# A nanobody on the helices of an ATP-cone domain

A phenylalanine sits among aliphatic and acidic side chains on a largely helical face of the target, a bacterial ATP-cone domain-containing protein. A nanobody was modelled against this face, and each variant of it was compared with the template, meaning the best design up to that point. All structures and binding effects described here were computed, not measured.

Target sequence: MKKVIKRKGYEEEFNPEKIKIALEKASRDAGETQIFRIVEDVSRIALEFCEDKEIIDSQDIREVILSYLQDKYPKVYQAWIDYDKNIKNK

Starting nanobody: QVQLQESGGGLVQAGGSLRLSCKASGIVSEIRIMTWYRQAPGKERELVALISRSESTLTVDSVKGRFTISRDNVQNTVYLEMNNLKPEDTAVYYCNAFGRDSGEKYWGQGTQVTVSS

Folding the sequences together gives this model.
Amino acid sequence: MKKVIKRKGYEEEFNPEKIKIALEKASRDAGETQIFRIVEDVSRIALEFCEDKEIIDSQDIREVILSYLQDKYPKVYQAWIDYDKNIKNK
Amino acid sequence: QVQLQESGGGLVQAGGSLRLSCKASGIVSEIRIMTWYRQAPGKERELVALISRSESTLTVDSVKGRFTISRDNVQNTVYLEMNNLKPEDTAVYYCNAFGRDSGEKYWGQGTQVTVSS
Repeated sequence: MKKVIKRKGYEEEFNPEKIKIALEKASRDAGETQIFRIVEDVSRIALEFCEDKEIIDSQDIREVILSYLQDKYPKVYQAWIDYDKNIKNK
Repeated sequence: QVQLQESGGGLVQAGGSLRLSCKASGIVSEIRIMTWYRQAPGKERELVALISRSESTLTVDSVKGRFTISRDNVQNTVYLEMNNLKPEDTAVYYCNAFGRDSGEKYWGQGTQVTVSS
């Protein structure tokens, strides 16, 4: 069973649905019409990154996703970054 | 600012091996992810392998088992060890660095890999 190490140092179970939900929101906010395709493509990259690991740093997962989005889906990348800034400012 | 310099490309016969290097200089402490991409003529640039700051890696299925990414934190260099090369691996290989929350994107100039049959 895979574990994710959070920023505060505690562990939780790896939950790929959290990644998909975040990607769906960012894709909608970006105005994308191929949302399912984008979510599946980026989720696959994130899952492949996690596949051979038992303990995963949550910041690593975030940065892998952002690096891939920045190159392949820049509007989704920007929407994700904008959402992160809004959460941090709450 | 980060500067990236690729090296190690060249012409090799199918079944052969090459080792690509990407040396980072400048403010290297901001680098979070180092990635190798490749682009064949007439195709979109595609991800090949990446390595995180903690040295966790991903290698895409099409090259898994043949390519290995690694890093040397003393030399600030990321390597792509390419074995059992095939003509379809022919491309310009680009090194990319993804920075901190600013999202700074840094690219090398690319290095040509040509695999002859």

Residues are numbered sequentially along each chain, not by an antibody scheme. At the start, the nanobody's CDR2 lay over the phenylalanine, target F49, and reached target D60. CDR1 met target E63, V64 and S67, CDR3 lay around target Q70 and Y77, and framework residues surrounded target D71.

## The edge of the F49 patch

The variant carrying T35H and L58M was expected to be a weaker binder than the starting template. In CDR1, T35 had only grazed target S67, whereas histidine hydrogen-bonded to it. In CDR2, L58 had rested on target I45, E48 and F49, and methionine lost I45. The new hydrogen bond was not enough to make the pair favorable, and the template stayed.

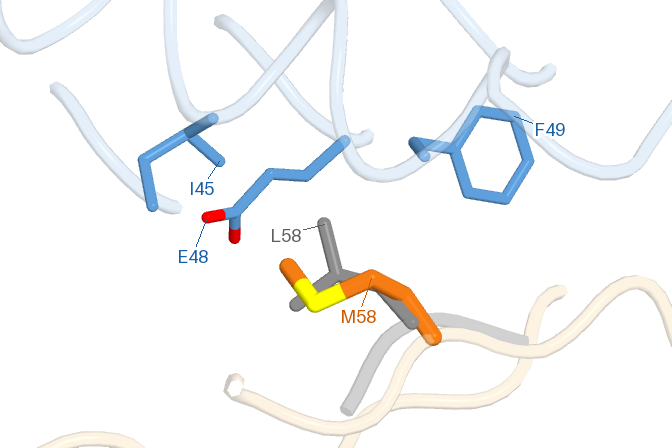
L58M is shown with the old side chain in gray, the new one in orange, and target I45, E48 and F49 in blue. Only one of the repeated predictions is pictured each time, with dashes for its possible hydrogen bonds; the text goes by what most predictions agree on, which may be fewer bonds.

With L58N and N96S, predicted affinity was far lower. Asparagine at binder position 58 also lost target I45, and it placed a polar amide against the ring of F49, plausibly a poor exchange for leucine. Serine at 96 gave up a faint contact with target S67, although binder K105 gained hydrogen bonds to that residue.

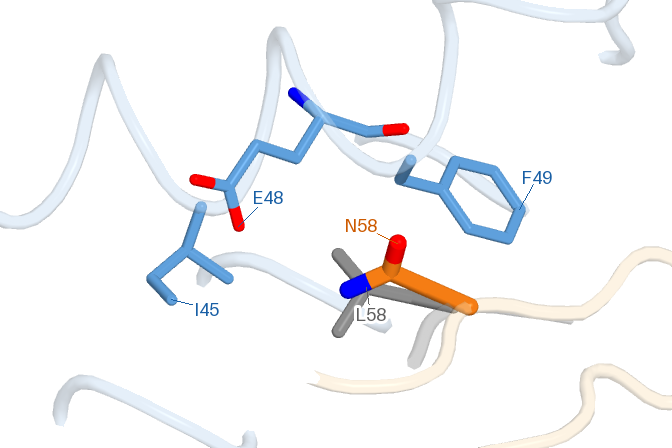
L58N is shown beside target I45, E48 and F49.

## The middle of the helical face

Together, L50R and F98L were predicted to impair binding severely. Binder L50 had lain against target F49 and V64, while F98 in CDR3 had spanned target E63, L66, S67, Q70 and Y77. The variant could not be placed reliably, so its contacts were unknown. A charge on a nonpolar patch and the loss of a broad ring were both plausible costs.

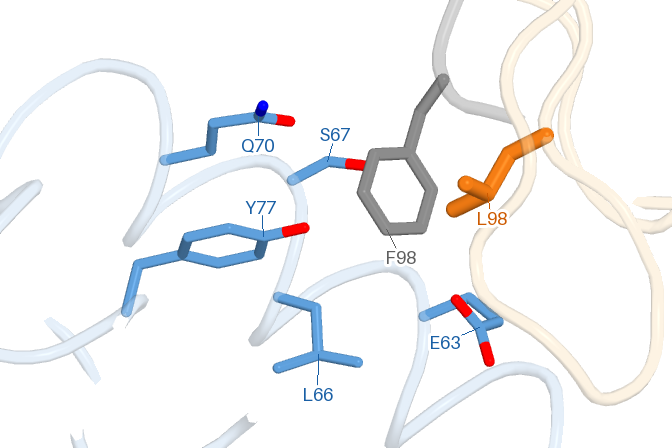
F98L is shown with target E63, L66, S67, Q70 and Y77.

T57A with F98I was expected to give a much weaker binder. Isoleucine kept only target S67 and Q70 from the ring's footprint, suggesting that a smaller, branched side chain could not cover this surface. Binder position 57 also lost its backbone hydrogen bond to target K53, and binder R32 its salt bridge to target E63, so the cost could not be assigned to either substitution.

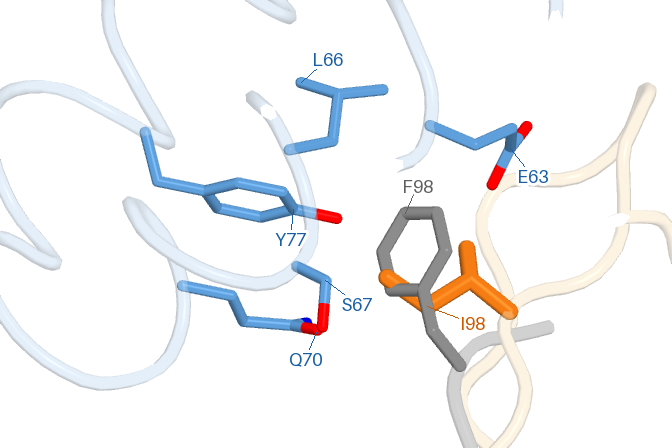
F98I is shown among target E63, L66, S67, Q70 and Y77.

## CDR2 from target I45 to D60

Predicted affinity fell sharply with L50F and L58F. Both rings kept the leucines' contacts, binder F50 additionally reached target I45, and binder K105 gained contact with target S67. These contacts did not explain the result, though the bulkier side chains may have fitted with strain.

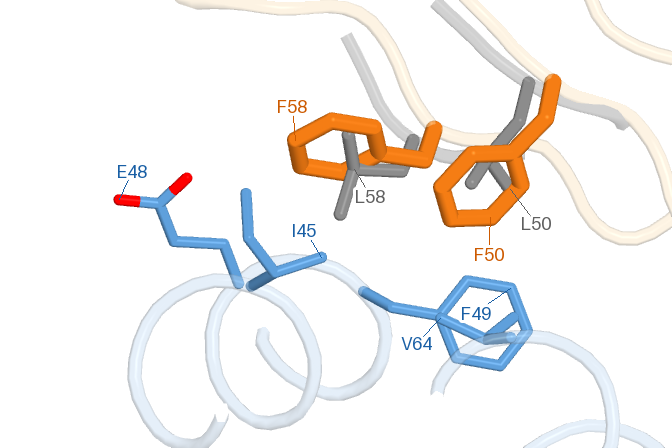
L58F and L50F are shown with target I45, E48, F49 and V64.

The pair S54K and L58Y was predicted to impair binding greatly. The small hydroxyl of binder S54 had hydrogen-bonded to target D60, but the long lysine found no lasting partner despite its complementary charge. Tyrosine touched target I45 and E48 while losing F49, and the backbone bond from binder T57 to target K53 disappeared. CDR2 appeared to be less well seated.

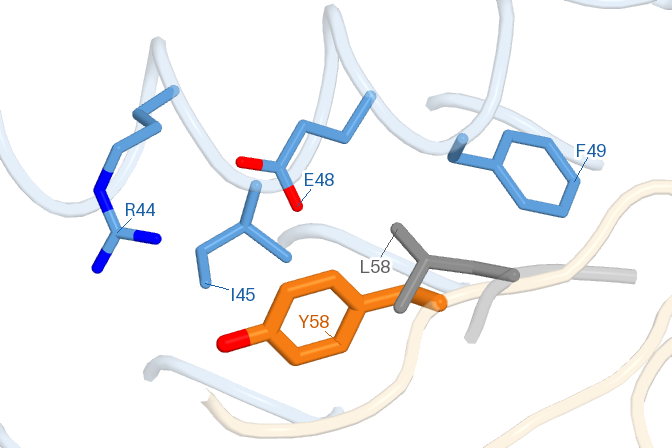
L58Y is shown near target R44, I45, E48 and F49.

## Around target S67, Q70 and Y77

A variant with T35M and N96Y was expected to be a far weaker binder. Both original residues had just brushed target S67. Methionine now settled against it, while tyrosine only skimmed S67 and Q70. Meanwhile, binder F98 lost its packing on target L66 and S67, and binder S52 its hydrogen bond to target D60. The added bulk may have displaced these existing contacts.

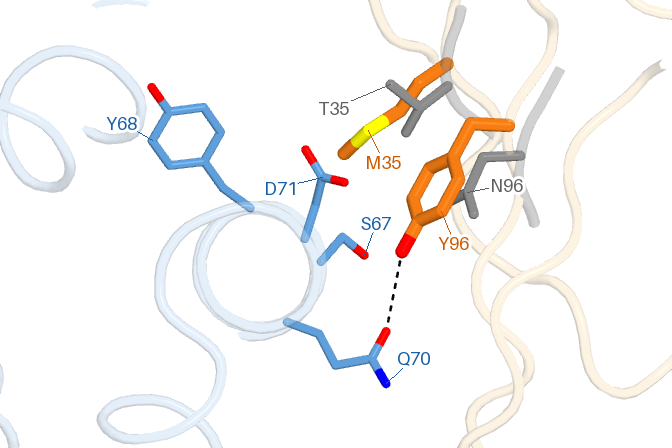
T35M and N96Y are shown with target S67, Y68, Q70 and D71.

The combination of F98W and K105S was predicted to improve binding. Tryptophan preserved the packing on target E63, L66 and S67 and formed hydrogen bonds to Q70 and Y77. Its indole offers a broad face and a polar NH, which may suit this mixed surface. Binder K105 had leaned on target Q70 and bonded to its backbone, whereas serine hydrogen-bonded to Q70 through both backbone and side chain. Binder G103 also gained a backbone bond to target Y77. Neither substitution was tested alone, and both passed into the new template.

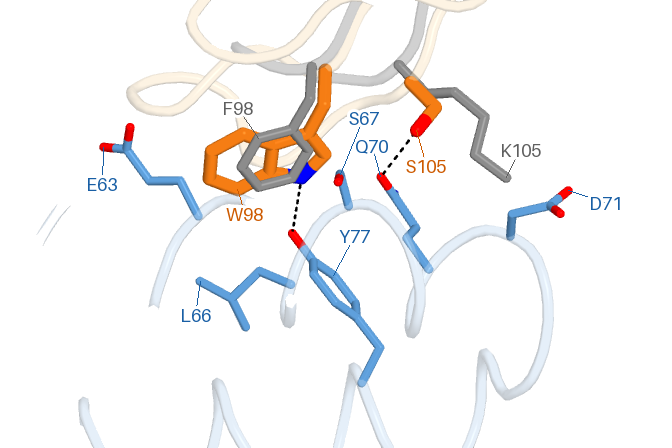
F98W and K105S are shown with target E63, L66, S67, Q70, D71 and Y77.

## Around target E63 and D60

R100P with G103S left predicted affinity about level with the new template. Proline removed the salt bridge from binder R100 to target E63, and serine kept the backbone bond to target Q70 but not that to Y77. Binder W98 gained packing on target Q70, while binder D61 approached the similarly charged target E51. The salt bridge seemed dispensable, or its loss was offset. Neither substitution was kept.

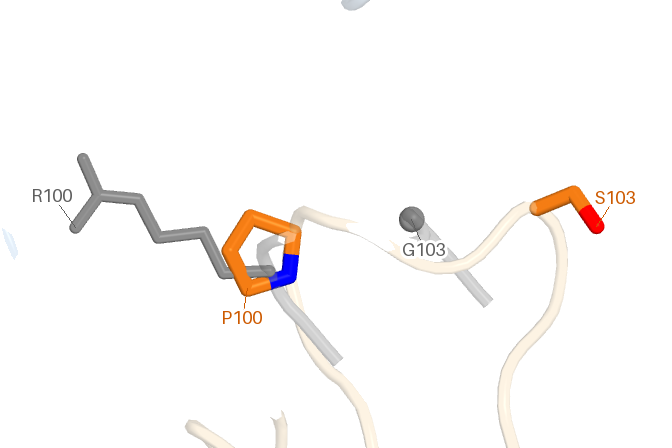
G103S and R100P are shown with the old binder laid onto the new pose and no target residue near enough to draw.

I33V and R100G were predicted to make little difference and were not adopted. The shorter valine held target E63 and S67 but lost V64, and glycine removed the salt bridge to E63. Backbone bonds from binder G103 to target Y77 and from binder S105 to target Q70 also went, while binder W98 and D61 gained the same contacts as in the previous variant. Again, the arginine appeared unnecessary.

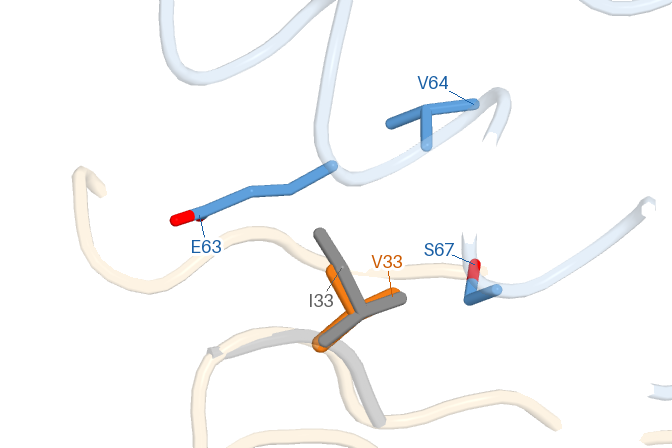
I33V is shown beside target E63, V64 and S67.

For R32N with L58E, predicted affinity was much lower. No reliable bound arrangement emerged, leaving only the old contacts to reason from. Asparagine lacked the charge that had paired binder R32 with target E63. Glutamate would have brought a negative charge to the nonpolar target I45 and F49, next to the acidic E48. Either could have been costly.

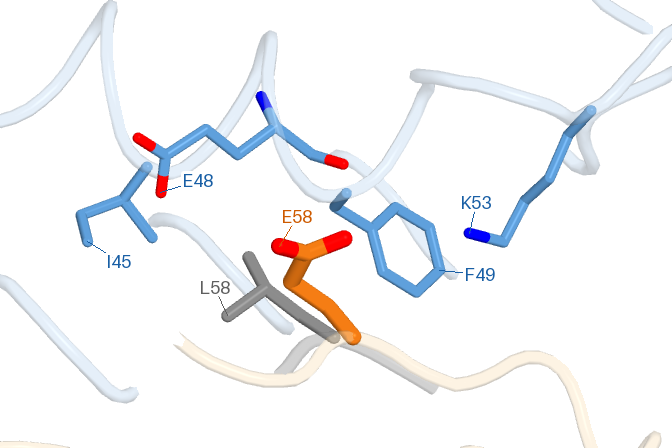
L58E is shown with target I45, E48, F49 and K53.

Combining I33V with S54D was expected to produce a weaker binder. Valine retained target E63, V64 and S67. Aspartate, however, replaced a hydrogen bond to target D60 with a negative charge close to target D57 and D60, and binder S52 lost its own bond to D60. Repulsion was the likelier cause, since I33V had been tolerated in another pairing.

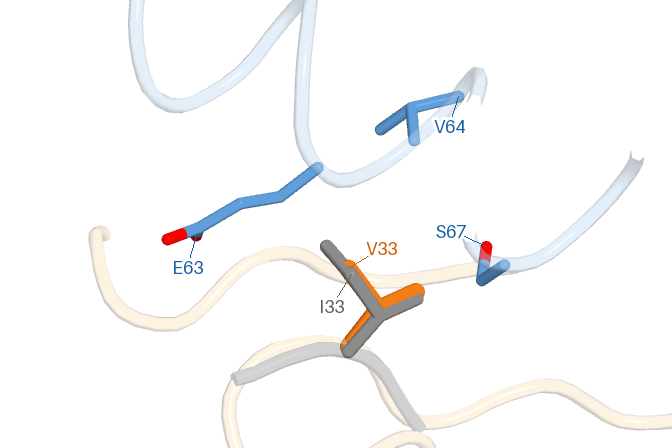
I33V is shown against target E63, V64 and S67.

With S52L and R100G, predicted affinity was higher. Binder S52 had hydrogen-bonded to target D60, whereas leucine lay across F49, D60 and V64. Glycine at 100 exchanged the salt bridge to target E63 for a glancing contact with Y77. Nearby packing shifted: binder I33 left target V64 and S67, and binder L50 left F49. Binder D61 gained packing and a backbone bond with target E48, though it also neared the acidic E51.

Because R100G had appeared in a neutral variant, leucine's coverage of the nonpolar patch was the more likely source of the gain, although it was never isolated. Both substitutions entered the template.

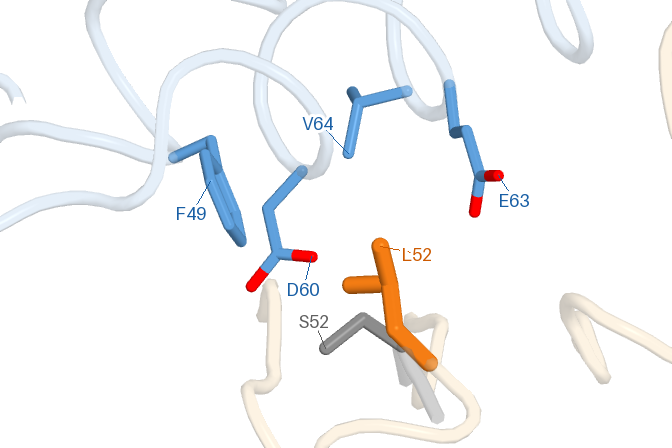
S52L is shown with target F49, D60, E63 and V64.

## The rim of the interface

T57I and E104R were predicted to leave binding essentially unchanged. Binder position 57 bonded to target K53 through its backbone, which isoleucine could do equally well, and neither residue at 104 held a steady contact. Binder G103 gained a backbone bond to target Q70, while binder D101 lost its bond to target Y77 and its packing on I81. The template was retained.

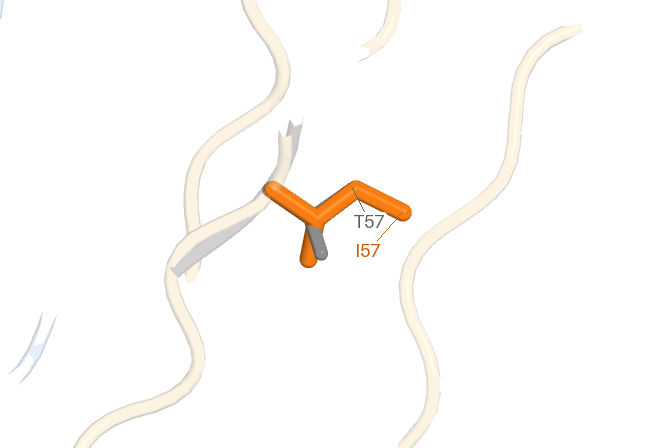
T57I is shown with no target residue close enough to draw.

The variant with I33V and G103S was expected to bind about as well as the template and was not carried forward. Valine touched target S67 as well as E63, and serine turned a light contact with target Q70 into a backbone hydrogen bond. Binder W98 switched its hydrogen bond from target Q70 to Y77, while binder S105 gained one to Q70, suggesting that these polar arrangements were roughly interchangeable.

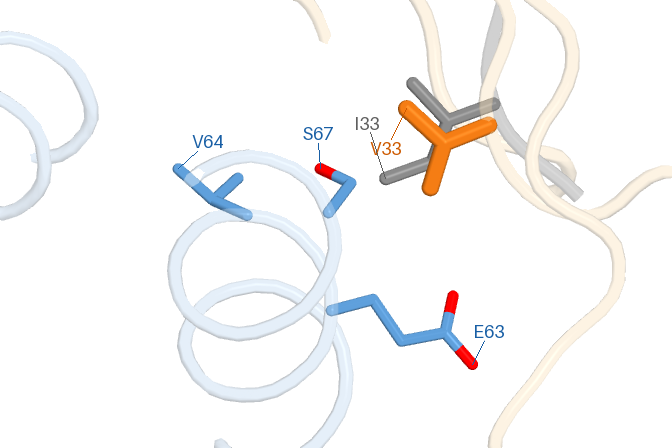
I33V is shown next to target E63, V64 and S67.

Pairing T57I with G103S gave much the same predicted affinity, so the template stood. The backbone bond to target K53 persisted, and binder S103 again bonded to target Q70 without evident benefit. Both contacts used the main chain, which may explain why the side chains mattered little.

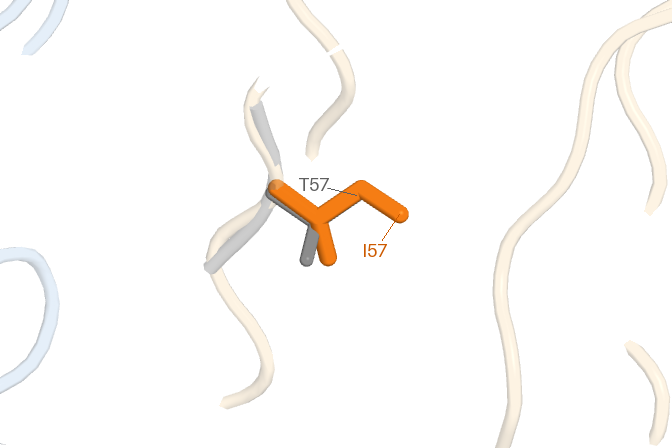
T57I is shown without target residues, none being near enough to include.

No appreciable change in binding was predicted for I33V with S102I, and neither was kept. Valine again added target S67 to its contact with E63. Binder S102 had no stable partner, and isoleucine only just reached target K85, probably burying too little surface to matter.

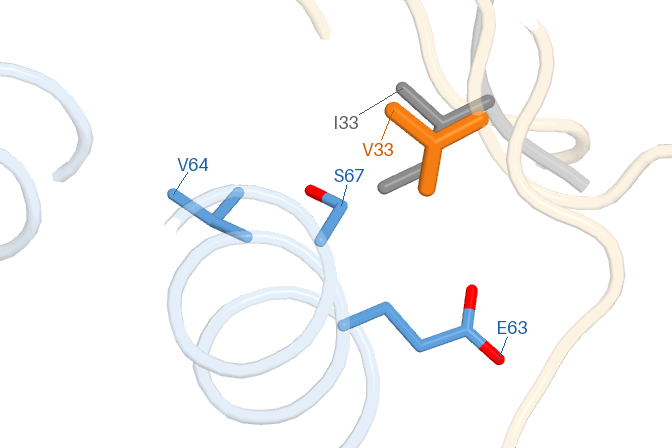
I33V is shown alongside target E63, V64 and S67.

## The whole interface

The best design carried S52L, F98W, R100G and K105S. It was expected to be a far stronger binder than the starting nanobody, and its interface was modelled with confidence.

Final nanobody: QVQLQESGGGLVQAGGSLRLSCKASGIVSEIRIMTWYRQAPGKERELVALILRSESTLTVDSVKGRFTISRDNVQNTVYLEMNNLKPEDTAVYYCNAWGGDSGESYWGQGTQVTVSS

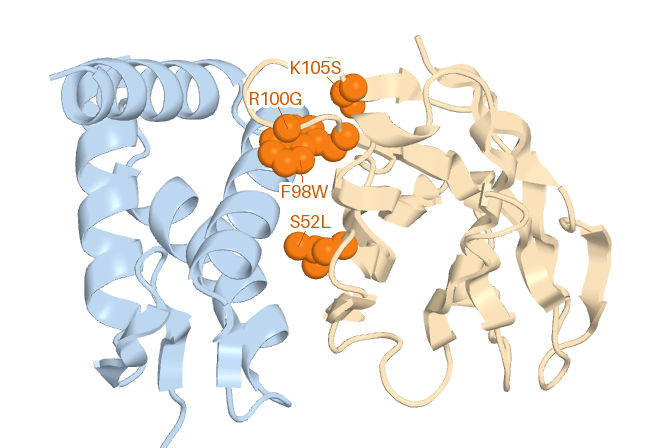
The final complex is shown with the target in pale blue, the binder in pale orange, and side chains that differ from the start as orange spheres.

The predictions favored medium-sized aliphatic side chains over target F49 and V64, supplied by leucines at binder positions 50, 52 and 58. They also favored a large aromatic at binder position 98 against target E63, L66 and S67, with tryptophan accompanied by S105 faring best. Around this core, binder S54 offered a small hydrogen-bond donor to target D60, and binder Y37 and W107 rested on target D71. Salt bridges joined binder R32, R45, K64 and D101 to target E63, D71, E51 and R62, respectively. Binder positions 33, 100, 102, 103 and 104 appeared tolerant of the residues tried, as did 57 of isoleucine.

Since substitutions came in pairs, the lessons on what to avoid remained inferences. Predicted affinity was lower in every variant that replaced binder L50 or L58, put an aliphatic residue at 98, placed a charge at 54, removed R32, or added bulk at 35 or 96. Overall, the predictions favored closely fitting nonpolar and aromatic side chains over simply adding size or hydrogen bonds.